The starting design is a nanobody that sits against the helices and N-terminal loop of a DUF2018 domain-containing protein from Campylobacter. All structures and binding outcomes here are computed, not measured.

Target sequence: MDIFESSPRQKFFDIIFNANQNIVETEIENLLIEFVHLKKTLKDKELTISNLDNEAIQDELNDIFIQLSSNILSNSE

Starting nanobody: QVQLQESGGGLVQSGGSLRLSCAASRNTSSIFVMGWYRQAPGNQRELVASILFGVITDYVDSVKGRFTISRDIAENTVYLQMNSLNPEDTAVYYCKGARPGRDGNIHYWGKGTQVTVSS

Co-folded model of the target and the binder:
């Protein structure tokens, strides 16, 4: 498989299923904690979420796949 | 648009060393894989070394132990350190990067830099 062809999503999930369990748990838990903080902030400000454009979600989602992959790999040394 | 530019090629004696650089024209945070290809006369372009997420490196067997790919932490540049060069390493060396796009990855190529190893 050409390393330049598979997506950040595909590479991220390959990493998740092969990396050290404690490192993966820490990284995922950090993400969930951030999500809880966001939810609490929205509730405190009485804001609701509206639908976002799928294209805008894709770009930011790929950025997250890249960052999480880099964090996991860097900590697996 | 991202543009990749190689430098550091040239003529070197067998057993010598060269360091290739590949500079990107703008912030490359979304470029998640980079690598070096080479093409000798009469051959197809071959992948020589790659670096994934700035961490995981891989090499073609013929250069293992002699070549090292790395990325500067202040990153818009990737390097290929080439030691113990022999005439079979003579080729045009190309930098490649990829970032995610809507319909698969978007690829970027440098224009190439000539490396010539004399006997």
């Amino acid at each position: 498989m050409d390393i330049f062809e598979s997506s950040p999503r595909q590479k991220f999930f390959d990493i998740i299923f092969n990396a050290n369990q404690n490192i993966v748990e820490t990284e995922i838990e950090n993400l969930l904690i951030e999500f809880v903080h966001l939810k609490k902030t929205l509730k405190d400000k009485e804001l609701t979420i509206s639908n976002l454009d799928n294209e805008a979600i894709q770009d930011e989602l790929n950025d997250i796949f890249i960052q999480l992959s880099s964090n996991i790999l860097s900590n697996s040394e | 648009q991202v543009q990749l530019q190689e430098s550091g090629g040239g003529l070197v004696q067998s057993g010598g060393s060269l360091r290739l650089s590949c500079a990107a024209s703008r912030n490359t945070s979304s470029i998640f894989v980079m690598g070096w290809y080479r093409q000798a006369p009469g051959n197809q372009r071959e992948l020589v070394a790659s670096i994934l997420f700035g961490v995981i490196t891989d090499y073609v067997d013929s250069v293992k132990g002699r070549f090292t790919i790395s990325r500067d932490i202040a990153e818009n540049t990737v390097y290929l350190q080439m030691n113990s060069l022999n005439p079979e390493d003579t080729a045009v060396y190309y930098c490649k990067g990829a970032r995610p796009g809507r319909d698969g990855n978007i690829h970027y190529w440098g224009k190439g830099t000539q490396v010539t190893v004399s006997s």

Numbering runs sequentially along each chain, without an antibody scheme. The binder's Val33, Tyr37, Lys96 and Ala98 gather around target Phe4, while Asn105 and His107 hydrogen-bond to that loop's backbone. Binder Phe32, Phe53 and Pro100 lie against the helices, sharing target Ile66, and binder Arg102 forms a salt bridge with target Glu55.

Each design mutates the baseline, the best binder so far, and is compared with it. Residues belong to the binder unless marked as the target's.

## Design 1

Asp58, in CDR2, has no stable contact with the target. What consequence does Asp58→Thr have for binding?

Result: Essentially none is predicted, and the baseline stays. Threonine makes no lasting contact either, so the lost charge probably matters little.

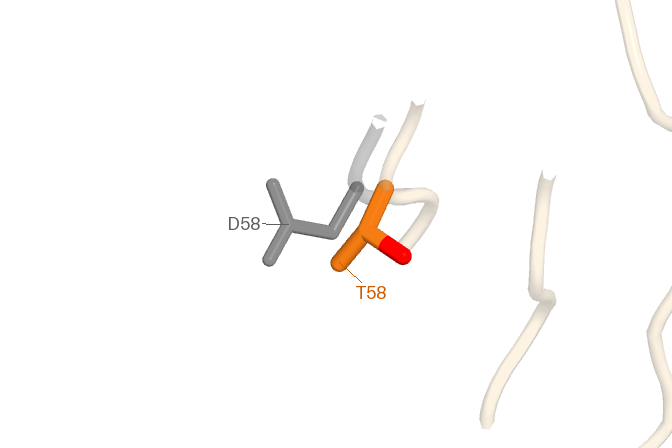
Asp58→Thr, with the old side chain gray and the new orange; target residues, blue in these close-ups, are too distant to appear. Throughout, dashed lines are the polar contacts of just the one model drawn; a bond that most other predictions lack is treated as absent in the text.

## Design 2

Gly35 in CDR1 grazes target Phe4, and Leu52 in CDR2 rests against target Lys11. What happens when the binder carries Gly35→Arg + Leu52→Met?

Result: Predicted binding deteriorates sharply, and no reliable pose emerges. Arginine may crowd target Phe4, but the two mutations cannot be judged separately.

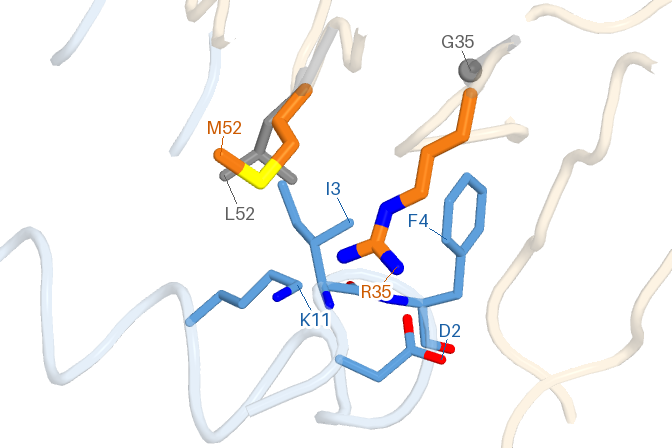
Gly35→Arg + Leu52→Met overlaid on the baseline pose, with target Ile3, Phe4 and Lys11.

## Design 3

Ala98, in CDR3, touches the ring of target Phe4. Could Ala98→Leu weaken the interaction?

Result: Yes, it likely does. The model cannot place this binder with confidence, so any explanation is tentative, but leucine may take up space the ring needs.

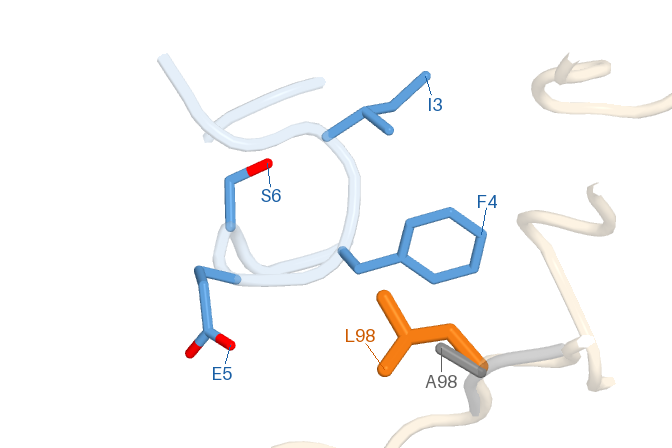
Ala98→Leu beside target Ile3, Phe4, Glu5 and Ser6.

## Design 4

Ser50 in CDR2 meets target Ile3, and Ala98 meets target Phe4. Suppose we claim that Ser50→Ile + Ala98→Glu impairs recognition. True?

Result: True; predicted recognition is severely impaired, with no dependable pose. A charge beside the hydrophobic ring could be costly, though isoleucine's bulk may contribute too.

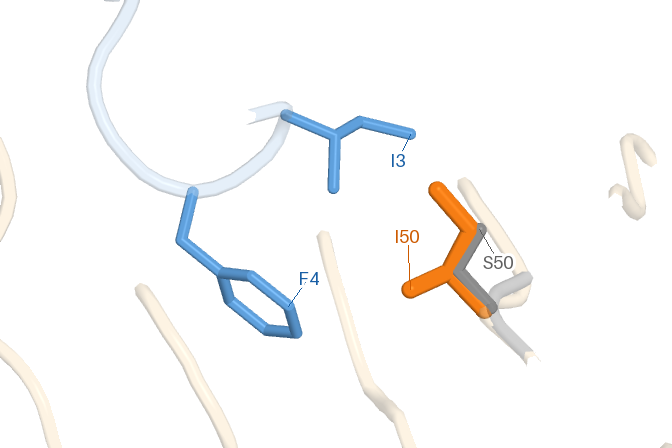
Ser50→Ile overlaid on the baseline pose, near target Ile3 and Phe4.

## Design 5

Return to Gly35 and its faint contact with target Phe4. Briefly: Gly35→Leu and binding?

Result: Greatly impaired in the prediction, and the binder's placement is uncertain. This mutation stands alone, suggesting that glycine's lack of a side chain leaves necessary room for target Phe4.

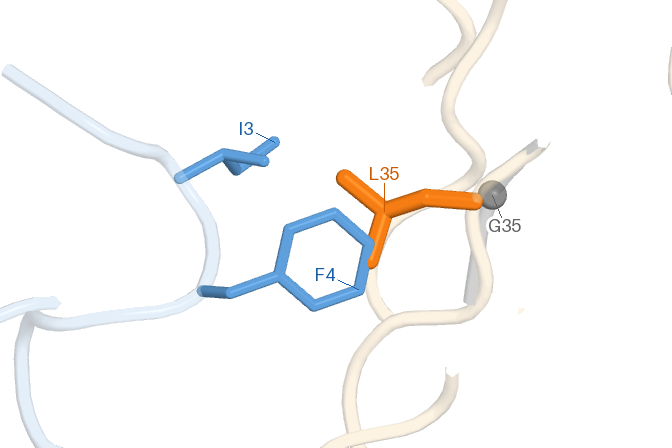
Gly35→Leu overlaid on the baseline pose, near target Ile3 and Phe4.

## Design 6

Val55, in CDR2, leans on target Leu73. What does Val55→Tyr do to binding?

Result: Predicted binding becomes stronger, and this is the new baseline. Tyrosine reaches target Ser74 as well as Leu73, its broad ring probably covering more of the helix. Elsewhere Leu52 gains target Ile3, while Phe32 loses target Lys11 and Asn105 loses its hydrogen bond to target Glu5's backbone.

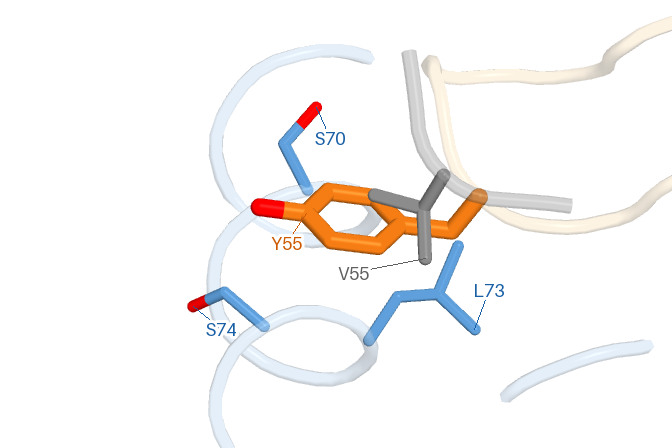
Val55→Tyr with target Ser70, Leu73 and Ser74.

## Design 7

Ser30 in CDR1 only brushes target Asp63 and Ile66, while Leu52 contacts target Ile3 and Lys11. How does binding respond to Ser30→Arg + Leu52→Gln?

Result: It probably improves, and both mutations enter the baseline. Arg30 forms a salt bridge with target Asp63, and Gln52 hydrogen-bonds to target Lys11, which Phe32 and Val33 now also touch. Each mutation gives a charged target residue a polar partner, so either could explain the gain.

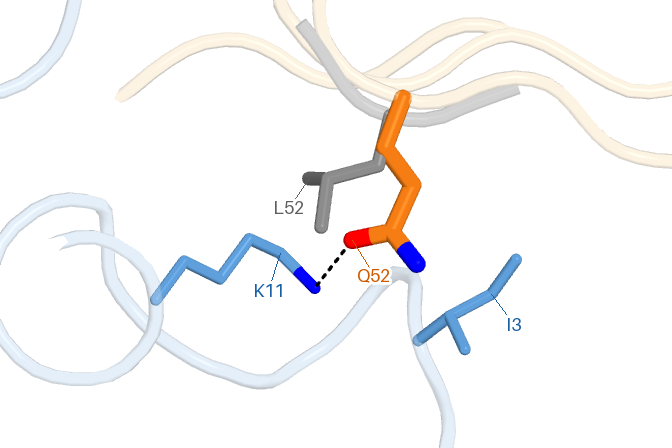
Leu52→Gln with target Ile3 and Lys11.

## Design 8

Pro100, in CDR3, nestles against target Pro8, Asn62 and Ile66. Might Pro100→Val weaken the interaction?

Result: Yes, a large loss is predicted. Valine keeps the first two contacts but misses target Ile66, and Val33 loses target Lys11. Proline restricts the backbone, so it may be holding CDR3 in a shape that fits.

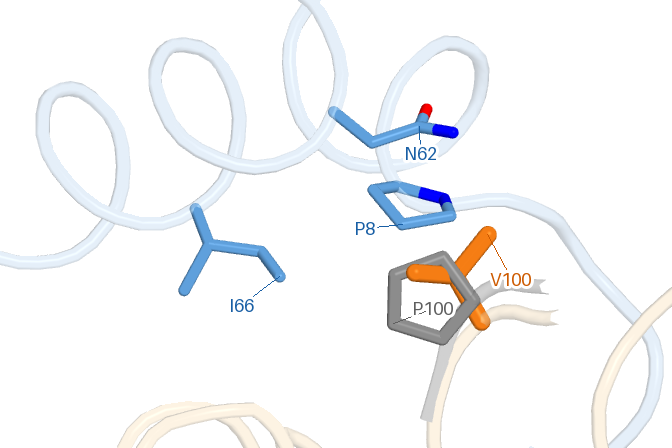
Pro100→Val among target Pro8, Asn62 and Ile66.

## Design 9

In the current baseline, Ser50 just skims target Ile3. True or false: Ser50→Val impairs recognition?

Result: False; predicted recognition stays about steady, and we keep serine. Valine settles against target Ile3 and Phe4, and Gln52 also reaches target Ile3. The added contacts bring no clear benefit, for reasons the structure does not reveal.

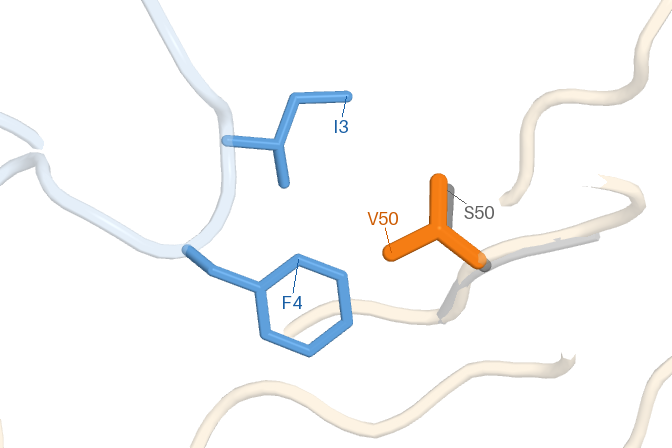
Ser50→Val beside target Ile3 and Phe4.

## Design 10

Pro100 touches target Pro8, Asn62 and Ile66, while its CDR3 neighbor Arg102 pairs with target Glu55. In brief: Pro100→Leu + Arg102→Ala and binding?

Result: Heavily impaired, the model predicts, without a trustworthy pose. Losing proline may suffice, as with valine, but alanine also cannot form the salt bridge.

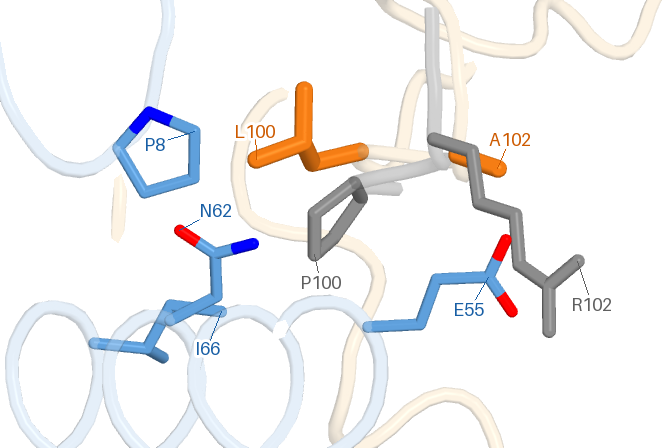
Pro100→Leu + Arg102→Ala with target Pro8, Glu55, Asn62 and Ile66.

## Design 11

Arg30 holds its salt bridge to target Asp63, and Gly97 in CDR3 lightly touches target Phe4. What follows for binding from Arg30→Ile + Gly97→Ala?

Result: Little change is predicted, so the baseline stands. Ile30 merely grazes target Asp63 and Ile66, Ala97 remains marginal, and Gln52 gains target Ile3. The salt bridge seems dispensable, unless the other changes compensate for it.

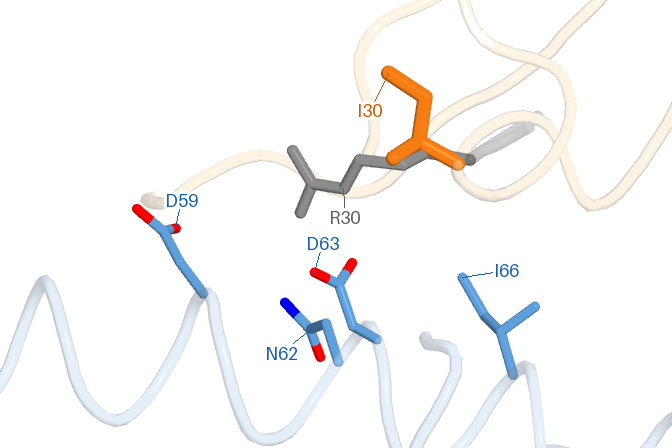
Arg30→Ile near target Asp59, Asn62, Asp63 and Ile66.

## Design 12

Asn105, in CDR3, hydrogen-bonds to the backbone of target Phe4 and Ser6. What happens to binding with Asn105→Val?

Result: It probably deteriorates. Valine only skims the target loop from Phe4 to Ser7, and its side chain cannot replace the amide's hydrogen bonds. That loss apparently outweighs a new salt bridge from Arg30 to target Asp59 and a contact between Gln52 and target Ile3.

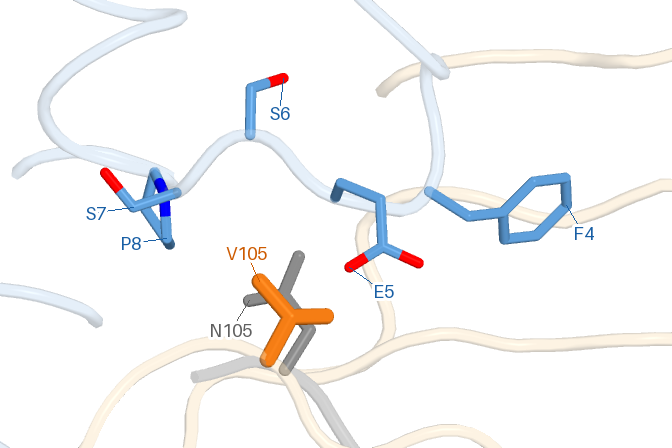
Asn105→Val along the target stretch from Phe4 to Pro8.

## Design 13

Ile56, in CDR2, now lies against target Ile15 and Leu73. Could Ile56→Gly loosen the interaction?

Result: Yes, weaker binding is expected. Glycine keeps neither contact, which probably leaves this hydrophobic patch less covered. Val33 loses target Lys11, Pro100 loses target Ile66, and Tyr55 loses a hydrogen bond to target Ser74, although Arg30 gains a salt bridge with target Asp59.

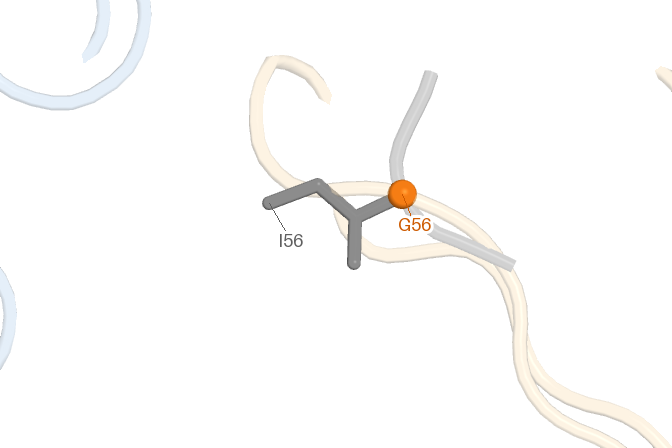
Ile56→Gly with the baseline binder overlaid on the new pose, and no target residue near enough to draw.

## Design 14

Phe32, in CDR1, touches target Ser7, Pro8, Lys11 and Ile66, while Gly35 grazes target Phe4. Is it true that Phe32→Tyr + Gly35→Pro impairs recognition?

Result: True, and drastically so in the prediction, which finds no convincing pose. Every replacement of Gly35 has fared poorly, making proline a suspect, but tyrosine's added hydroxyl may also fit badly.

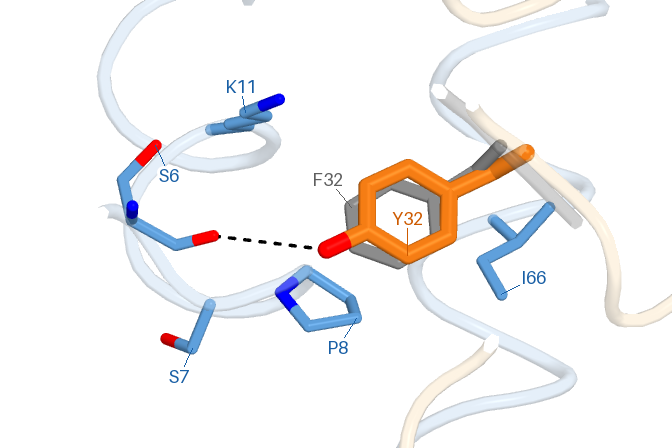
Phe32→Tyr with target Ser7, Pro8, Lys11 and Ile66.

## Design 15

In CDR2, Phe53 spans target Lys11, Ile15, Ile66, Ser69 and Leu73. Tyr55 touches target Leu73, Ser74 and Glu77, hydrogen-bonding to the serine. Briefly: Phe53→Tyr + Tyr55→Asp and binding?

Result: Predicted binding falls steeply. Tyr53 gains target Ser70 but leaves Lys11 and Ile15, and Asp55 retains only the hydrogen bond. Phe32, Val33 and Pro100 each lose a contact, while His107 gains target Glu5. Both mutations add polarity to a largely hydrophobic patch, and either may be responsible.

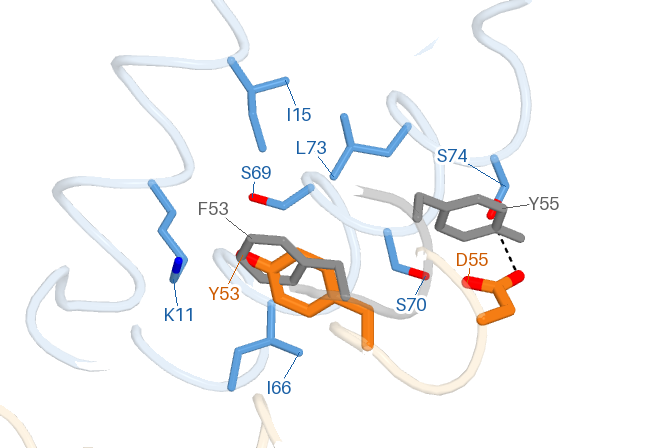
Phe53→Tyr + Tyr55→Asp with target Lys11, Ile15, Ile66, Leu73 and Ser74.

## Design 16

Ile56 covers target Ile15 and Leu73, and Arg102 forms its salt bridge with target Glu55. What consequence does Ile56→Arg + Arg102→His have?

Result: Binding is predicted to strengthen, and the pair joins the baseline. Arg56 still touches target Leu73, plausibly through its long hydrocarbon stem. His102 rests against target Glu55 and hydrogen-bonds to target Asp59. Phe53 and Tyr55 gain target Ser70, Phe53 with a backbone hydrogen bond, though Tyr55 loses its bond to target Ser74. The fit may be better overall, but neither mutation can claim sole credit.

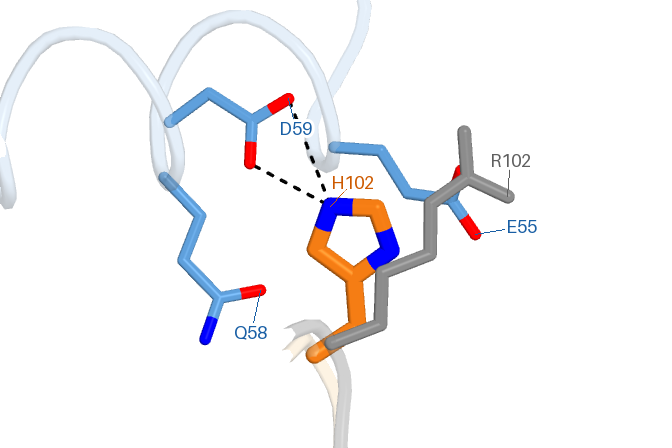
Arg102→His beside target Glu55, Gln58 and Asp59.

## Design 17

Phe32 contacts target Ser7, Pro8, Lys11 and Ile66, while Tyr55 covers target Ser70, Leu73 and Ser74. How does binding fare with Phe32→Val + Tyr55→Thr?

Result: It probably worsens. Val32 keeps only target Lys11 and Ile66, and Thr55 scarcely reaches target Leu73. The hydrogen bonds to target Ser70 and Asp59 vanish, as does Pro100's contact with target Ile66. New contacts with target Ile3 and Phe4 seemingly cannot offset the removal of two rings.

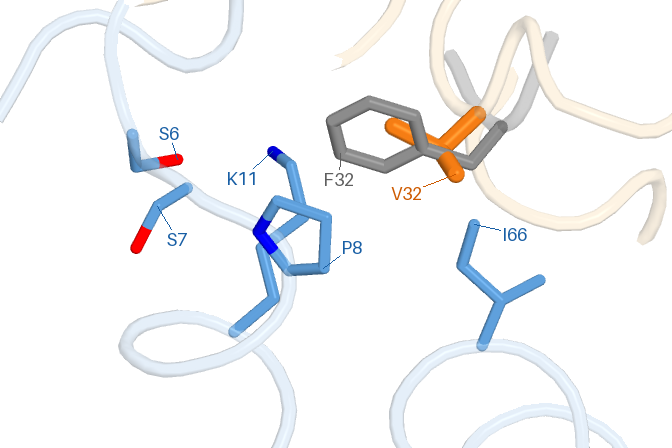
Phe32→Val with target Ser7, Pro8, Lys11 and Ile66.

## Design 18

Gln52 hydrogen-bonds to target Lys11. Could Gln52→Asn, one methylene shorter, weaken the interaction?

Result: Yes, the predicted weakening is large. Asparagine keeps the bond and lies against the lysine, yet Val33 loses target Ile3, and the hydrogen bonds from Phe53 to target Ser70 and His102 to target Asp59 disappear. Perhaps the shorter reach shifts the binder; the local contacts alone do not explain the drop.

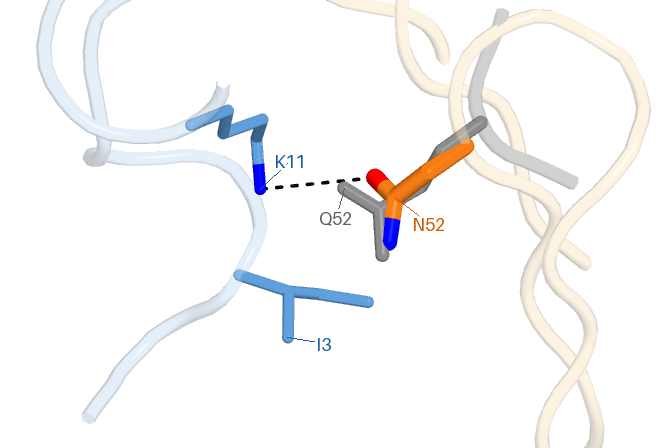
Gln52→Asn with target Ile3 and Lys11.

## Design 19

Phe32 sits among target Ser7, Pro8, Lys11 and Ile66, and Asn105 bonds to the backbone of target Phe4 and Ser6. True or false: Phe32→Trp + Asn105→Tyr impairs recognition?

Result: True; predicted recognition suffers greatly, and the pose is unresolved. Larger rings may crowd the interface, and the asparagine's amide is gone, but we cannot apportion the loss.

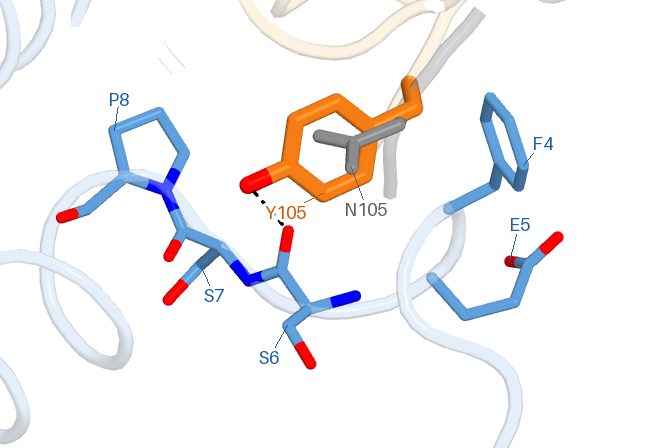
Asn105→Tyr along the target stretch from Phe4 to Pro8.

## What the target wants

The best binder is design 16, carrying Ser30→Arg + Leu52→Gln + Val55→Tyr + Ile56→Arg + Arg102→His. Its predicted binding is far better than the starting design's, with moderate confidence in the modelled interface.

Final nanobody: QVQLQESGGGLVQSGGSLRLSCAASRNTSRIFVMGWYRQAPGNQRELVASIQFGYRTDYVDSVKGRFTISRDIAENTVYLQMNSLNPEDTAVYYCKGARPGHDGNIHYWGKGTQVTVSS

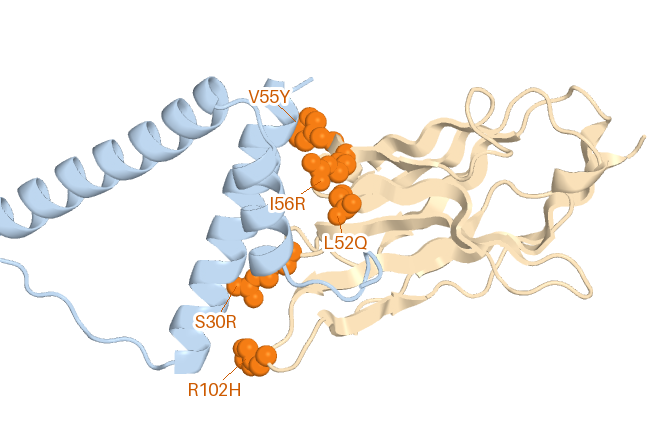
The final complex, with the target pale blue, the binder pale orange and the mutated side chains as orange spheres.

Around target Phe4, the predictions favor leaving room: keep Gly35 and Ala98 small, within the surface formed by Val33, Tyr37, Lys96 and His107. Keep Asn105 to hydrogen-bond with the loop's backbone.

On the helices, they favor Phe32, Phe53 and the rigid Pro100 around target Ile66, although the two phenylalanines were only changed alongside other residues. Target Leu73 appears to want a broad ring at binder position 55 and a substantial side chain at 56. Target Lys11 is best met by Gln52, whose length seems to matter. His102 and Arg30 suit the target's acidic Glu55, Asp59 and Asp63, though neither is shown to be essential.

The predictions argue against bulk at binder positions 35 and 98, replacing Pro100 or Asn105, shortening Gln52, and stripping position 56 to glycine.